Reading the interface of a minibinder for an Archangium protein

The binder covered a surface with two parts: a helical face where hydrophobic side chains lay among threonines and arginines, and a loop bearing two phenylalanines, with basic residues on nearby strands. That surface belonged to a TIGR02265 family protein from Archangium.

Target sequence: MASNQDAVELGSPRELELRLTLIPLGDTVRGYFFNCALEQVRLQGDEEALRRCIEASGLESTTAFFKYPMSALLRLLYHVAWALKDSSGSFEASMRQLGQWTAKEFLAGSVGRTMLLLAGSNLKRLADYLPTAYRTGWEHGWGDVTWTGSRQCLVSIHGNVVPYPYFEGVFLEVFQAAGATHLKVKGWQVGTTDTRYSLSWD

Starting minibinder, 71 residues: MTNEELKKASNEAMIEALAKYLKLGLEEKAKKAFQFLIDNSLKVSNPETVKKYVEENKKYVEEQEKEIAKH

The two are predicted to dock like this:
């Protein structure tokens, strides 16, 4: 049976407002998160949608290594996901694509490339680095990994206001880049800021 | 060179040193180099801290190359 929180639909404006109230005071993220999300709207060529997304964030521009309010990023992610919904098929699909894109940029960077180098083709080793990688992107919360088989695991993220489809996209991109074949990722909310992901591969 | 170009060049030197450790089978040293990269990267938030980041990475890489040469 669904929890009482299932009455607030994922991706609705009311659901965004709920998440905004749960952001830790003074929580920040780096500017490259904004650039990754805005680029997806820019590629669609809809200048009005782009302008609305920029307005929703409350930030005219960002510098990749400067820090900005987490609330600004969350508003941007939701407005971008809404703007992309028709092309992707759903709010969840849009949010997943945003997670994939962000992970691609992370993996192109020094930390991400080094993580892949250390892991090689060993996905258990990759998973061991995920908590460390989490801390390079997020100031609050944590993640952990529970192995349920040699080729499957559960990843839990605690205390992050970003909804589960975003990290589905992140894990799809990261594990595939490390060599996972026929990767399957399914995430769900266990609480508003707590998510869990089932990962399996061949 | 721009701050971004300097940071990128510094990162490449660090990654190269880490890769040498892995080729030598020195996984614990490679993990320590990764931890240093992360700890140092978390200090970057403006142009002045980029300069400090580049200097600290350079010193660290020089120490690691000296250690690698012992093998």
């Amino acid at each position: 049976m669904a929890s009482n929180q299932d009455a607030v639909e994922l991706g609705s404006p009311r659901e965004l407002e709920l998440r905004l109230t749960l952001i830790p005071l003074g929580d920040t993220v780096r500017g490259y998160f904004f650039n990754c999300a805005l680029e997806q709207v820019r590629l669609q060529g809809d200048e009005e949608a782009l302008r609305r997304c920029i307005e929703a964030s409350g930030l005219e521009s960002t510098t990749a290594f400067f820090k900005y309010p987490m609330s600004a990023l969350l508003r941007l992610l939701y407005h971008v996901a809404w703007a992309l919904k028709d092309s992707s098929g759903s709010f969840e699909a849009s949010m997943r694509q945003l997670g994939q894109w962000t992970a691609k940029e992370f993996l192109a960077g020094s930390v991400g490339r080094t993580m892949l180098l250390l892991a090689g083709s060993n996905l258990k080793r990759l998973a061991d680095y995920l908590p460390t990688a989490y801390r390079t992107g997020w100031e609050h919360g944590w993640g952990d990994v529970t192995w349920t088989g040699s080729r499957q695991c559960l990843v839990s993220i605690h205390g992050n206001v970003v909804p589960y489809p975003y990290f589905e996209g992140v894990f799809l991109e990261v594990f595939q880049a490390a060599g996972a074949t026929h990767l399957k990722v399914k995430g769900w909310q266990v609480g508003t800021t707590d998510t869990r992901y089932s990962l399996s591969w061949d | 060179m721009t701050n971004e170009e300097l940071k990128k060049a510094s990162n490449e030197a660090m990654i190269e040193a880490l890769a040498k450790y892995l080729k030598l089978g020195l996984e614990e040293k490679a993990k320590k180099a990764f931890q240093f990269l992360i700890d140092n990267s978390l200090k970057v938030s403006n142009p002045e801290t980029v300069k400090k980041y580049v200097e600290e990475n350079k010193k660290y890489v020089e120490e690691q190359e000296k250690e690698i040469a012992k093998h």

All structures and binding effects described here were predicted by computation, and none was measured.

The binder's first two helices lay against the helical face, around target residues S110 to L118. The beginning of helix 1, helix 3 and the loop preceding it met the target's F65 and F66. Each variant was made from the best design so far.

For the I15A variant, predicted affinity fell relative to the start. In helix 1, I15 had rested against the target's S110, whereas alanine only grazed S110 and T114. The binder's hydrogen bond to S110 also shifted from N11 to E12. Lost packing may have contributed, and the mutation was dropped.

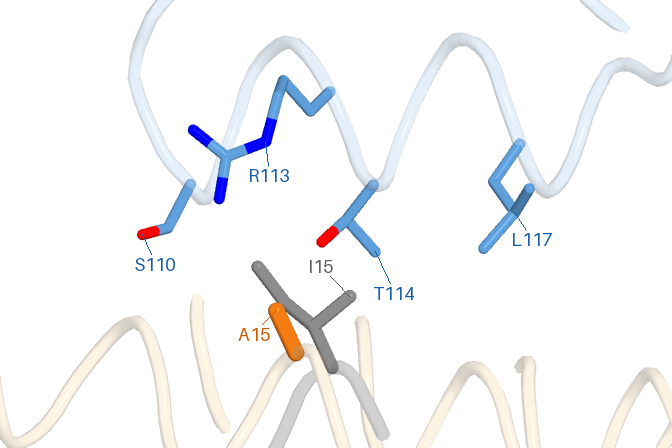
I15A beside target residues S110, R113, T114 and L117, with the old side chain gray, the new one orange and the target's residues blue. Here and below, any dashes link polar atoms that lie close in one sampled model; the discussion ignores those that don't recur across predictions.

Under V44F, the modelled interface became far weaker. In the binder's loop, V44 had packed against the target's F65 and hydrogen-bonded through its backbone to R30. The variant could not be placed reliably on the target, so crowding by the large ring was only a plausible explanation. Valine stayed.

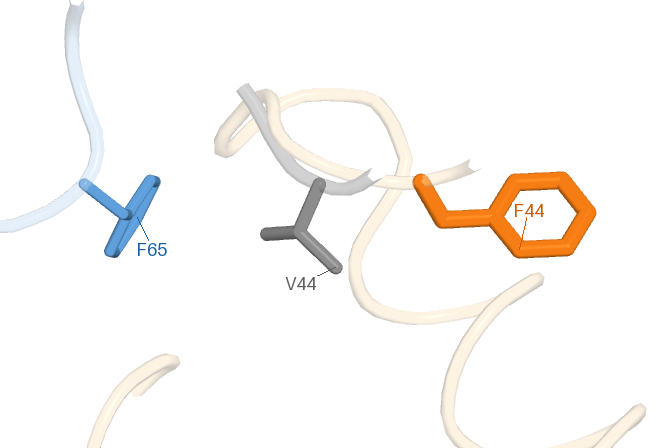
V44F laid onto the earlier design's pose, with target residue F65.

When introduced into helix 1, K7I improved predicted binding. Lysine had made no lasting contact, while isoleucine reached the target's F65, and the binder's E4 moved from that ring to the target's T63. A hydrophobic side chain probably suited the aromatic surface better. K7I was carried forward.

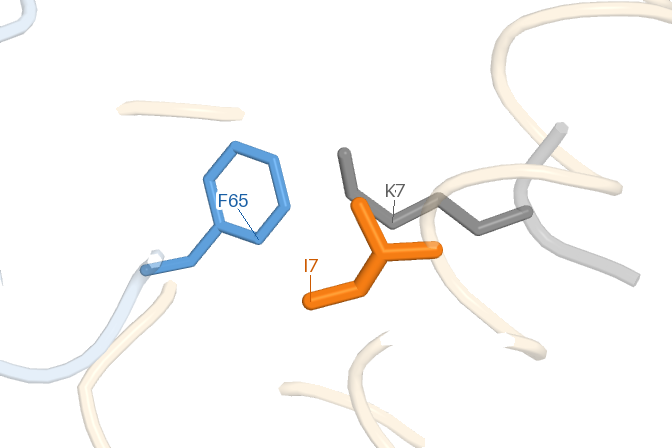
K7I with target residue F65.

Given L37W, the variant was expected to surpass the best design so far. In that design, L37 in helix 2 had no consistent partner, but tryptophan lay across the target's S110, V111 and T114. Its broad ring apparently covered surface that leucine could not span. L37W was kept, although the salt bridge from binder E12 to target R113 disappeared.

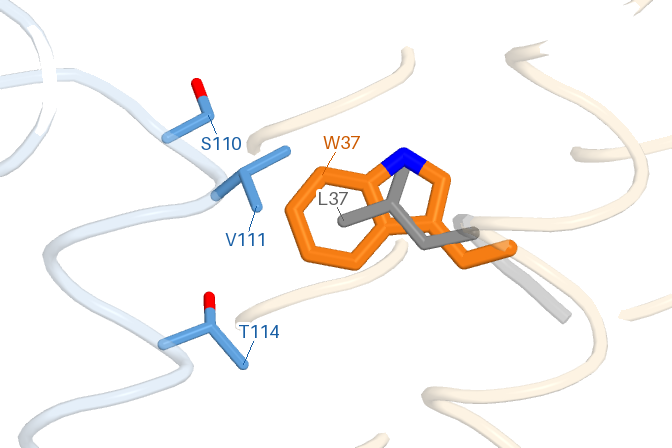
L37W with target residues S110, V111 and T114.

In predicted binding, I7L left the binder on par with the best design so far. Both isomers packed against the target's F65, suggesting that hydrophobic character mattered more than branching. Added contacts elsewhere with F65 and F66 brought no clear benefit, and I7 remained.

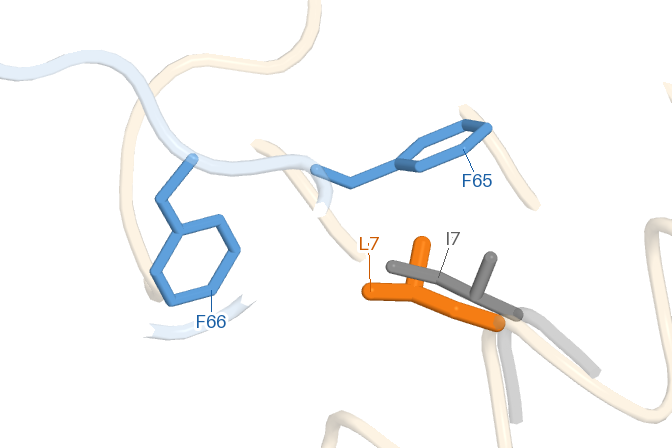
I7L with target residues F65 and F66.

For S45E/N46D, computed affinity stayed level. In the binder's loop, residue 45 leaned on the target's K67 before and after, and residue 46 still only brushed F66. Neither new acid formed a salt bridge with K67, which may explain why the charges added little. Neither was kept.

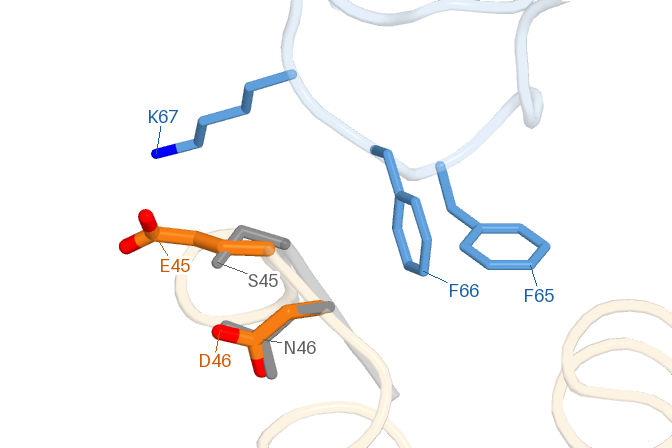
S45E/N46D with target residues F65, F66 and K67.

Under I15A/L18V, the predicted interface became stronger. In helix 1, alanine again gave up packing against the target's S110, while valine preserved leucine's contacts with T114 and L118. Elsewhere, binder E12 regained its salt bridge to target R113, and binder E4 and S41 met target T63 and F65, respectively.

Smaller side chains may have let the helix settle differently. I15A alone had hurt in an earlier background and L18V was never tried alone, so neither could take sole credit. Both were carried forward.

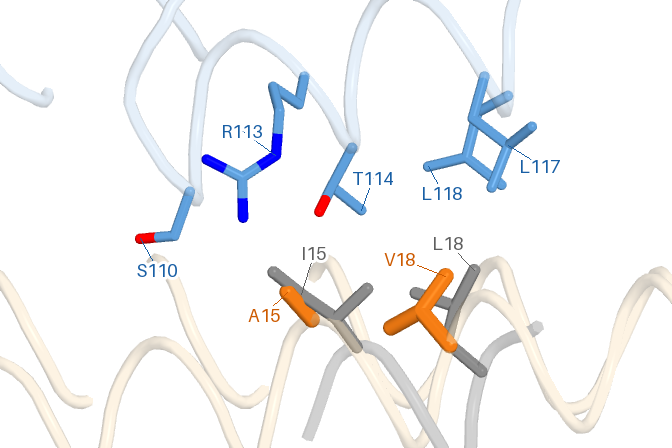
I15A/L18V with target residues S110, R113, T114, L117 and L118.

Introduced into the binder's loop, V44I/N46D had no appreciable effect on predicted binding. Isoleucine kept the backbone hydrogen bond to the target's R30 and the packing against F66 but lost F65, while residue 46 stayed at the fringe of F66. Position 44 seemed to accept a small increase in bulk far more readily than a ring. The pair was set aside.

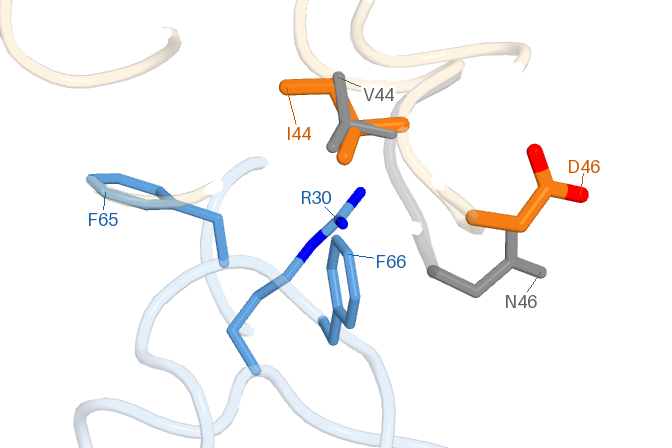
V44I/N46D with target residues R30, F65 and F66.

Given W37K, the variant was expected to fall short of the best design so far. Lysine still touched the target's S110 and V111 and added a hydrogen bond to S110, but it lost T114. The binder's S41, V44 and Y53 also came away from the target's F65. The new polar bond apparently could not replace broad packing, so W37 stayed.

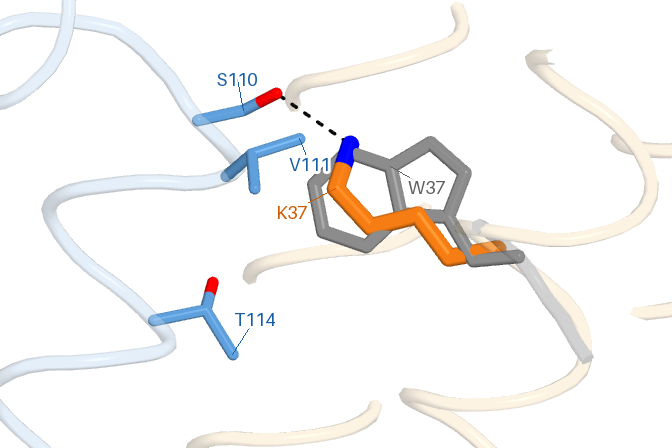
W37K with target residues S110, V111 and T114.

In modelled binding, L22V made the binder neither better nor worse. Leucine had reached from helix 1 to the target's L117 and L118, and the shorter valine reached only L117. The loss may have been cheap because the binder's V18 and F34 also covered L118. L22 was retained.

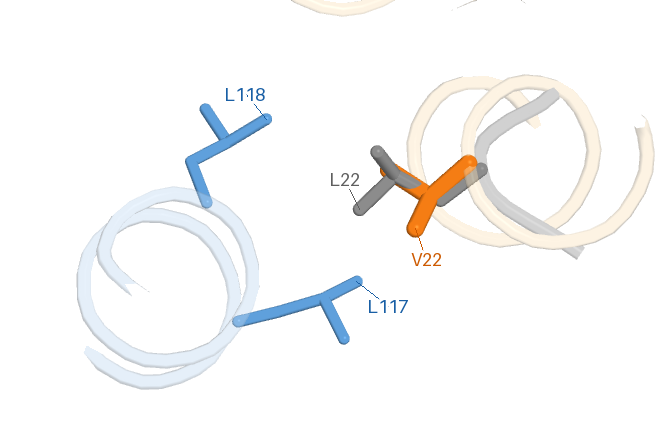
L22V with target residues L117 and L118.

For N3L/F34Y, predicted affinity held steady. Early in helix 1, leucine made less contact with the target's F66 than asparagine had. In helix 2, tyrosine kept phenylalanine's packing against target V111, T114, M115, L118 and Y129 and added a hydrogen bond to the V111 backbone. The salt bridge from binder E27 to target R125 was lost. These changes may have cancelled or each mattered little, and the pair was not kept.

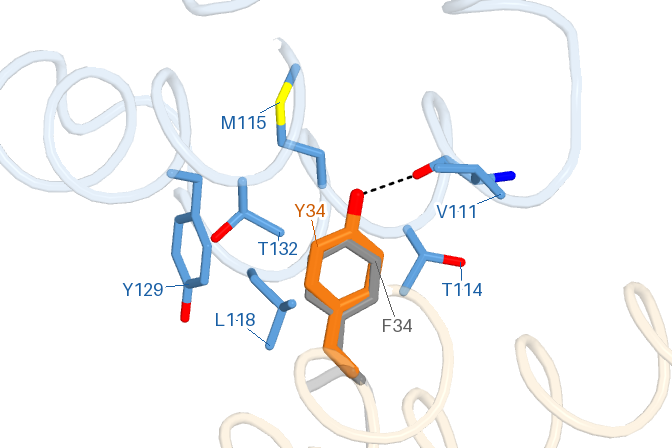
F34Y with target residues V111, T114, M115, L118, Y129 and T132.

Under F34L/W37L, the computed interface became far weaker. L34 still met the target's T114, M115 and L118 but lost V111 and Y129, while L37 held V111 and lost S110 and T114. The binder's I38 also left target V111, and its S41 and V44 left target F65. Two leucines probably could not fill the space of the two rings in helix 2, though the share owed to F34L was not isolated. Both aromatics stayed.

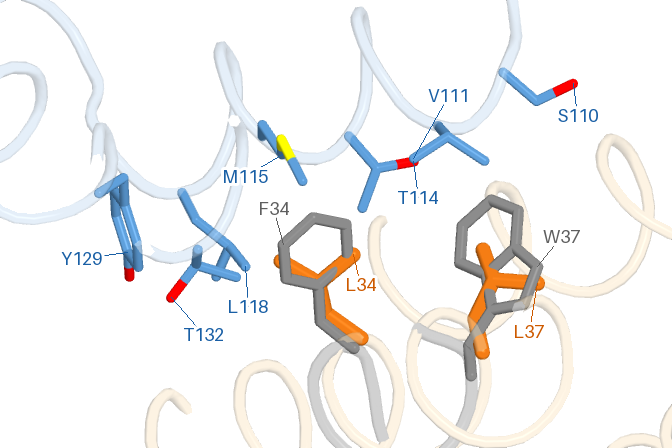
F34L/W37L with target residues S110, V111, T114, M115, L118, Y129 and T132.

When introduced together, I38M/Y53F left predicted binding about the same. Methionine in helix 2 met the target's V111, T132 and T136, just as isoleucine had, suggesting room for either hydrophobic shape. In helix 3, phenylalanine lacked tyrosine's contact with the target's F65, at no evident net cost. Neither mutation was adopted.

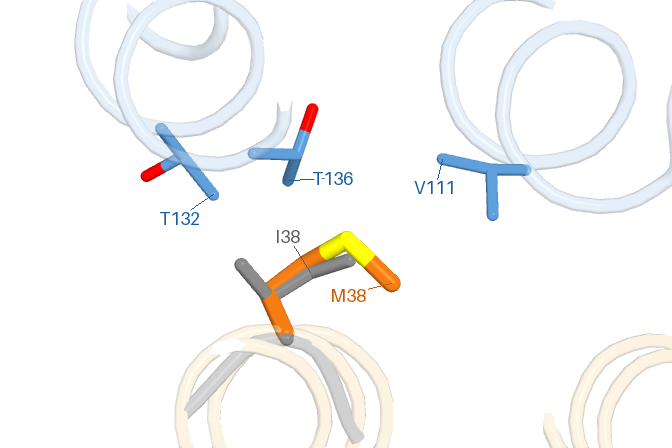
I38M with target residues V111, T132 and T136.

Given E27R, the variant was expected to equal the best design so far. Glutamate in helix 2 had formed a salt bridge with the target's R125. Arginine put a like charge there instead, but it hydrogen-bonded to the backbone of target L118, and the binder's K31 no longer sat close to R125. These changes may have offset one another. E27 remained.

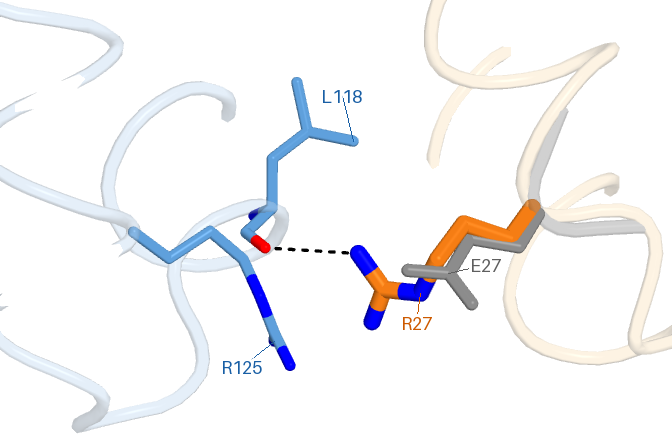
E27R with target residues L118 and R125.

In predicted binding, I7L, now tried with A15 and V18 present, was level with the best design so far. Leucine again took isoleucine's place against the target's F65, consistent with either aliphatic side chain suiting that ring. I7 was retained.

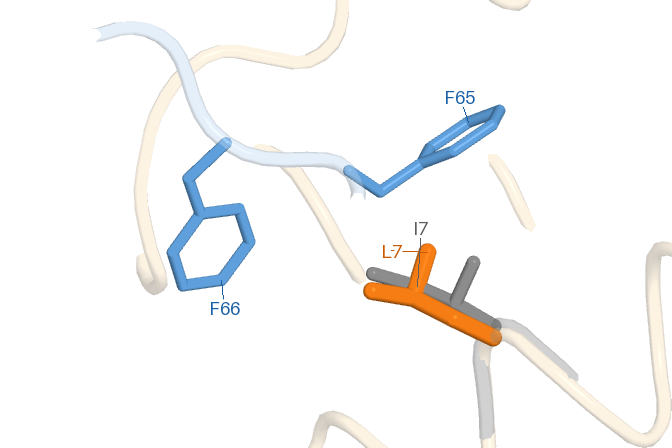
I7L beside target residues F65 and F66.

The best design overall carried K7I/I15A/L18V/L37W. It was predicted to bind far better than the start, with a confidently modelled interface.

Final sequence: MTNEELIKASNEAMAEAVAKYLKLGLEEKAKKAFQFWIDNSLKVSNPETVKKYVEENKKYVEEQEKEIAKH

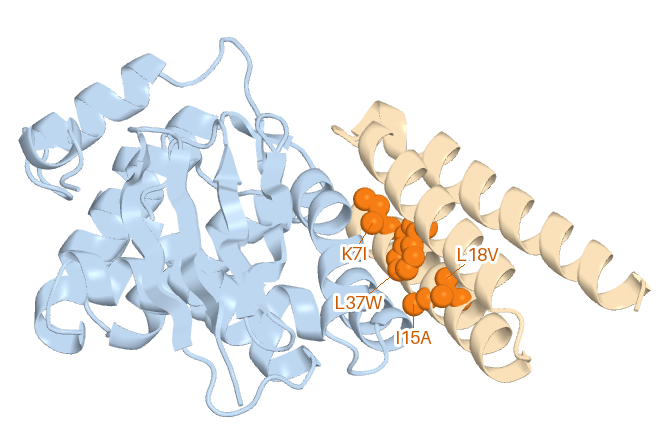
The whole final complex, with the target pale blue, the binder pale orange and the side chains that differ from the start as orange spheres.

On this target's helical face, the predictions favored large aromatics in binder helix 2: phenylalanine or perhaps tyrosine at 34, and tryptophan at 37, beside a hydrophobic residue at 38. In helix 1 they favored the smaller A15 and V18 as a pair. Against the target's phenylalanine loop, they favored isoleucine or leucine at binder position 7 and a compact branched residue at 44, with its backbone bonded to target R30.

Adding acids to the binder's loop, shortening residue 22 or reversing the charge at 27 made little predicted difference. The models argued against phenylalanine at 44, lysine or leucine at 37, alanine at 15 as a lone change to the start, and above all in helix 2, trading both aromatic rings for leucines.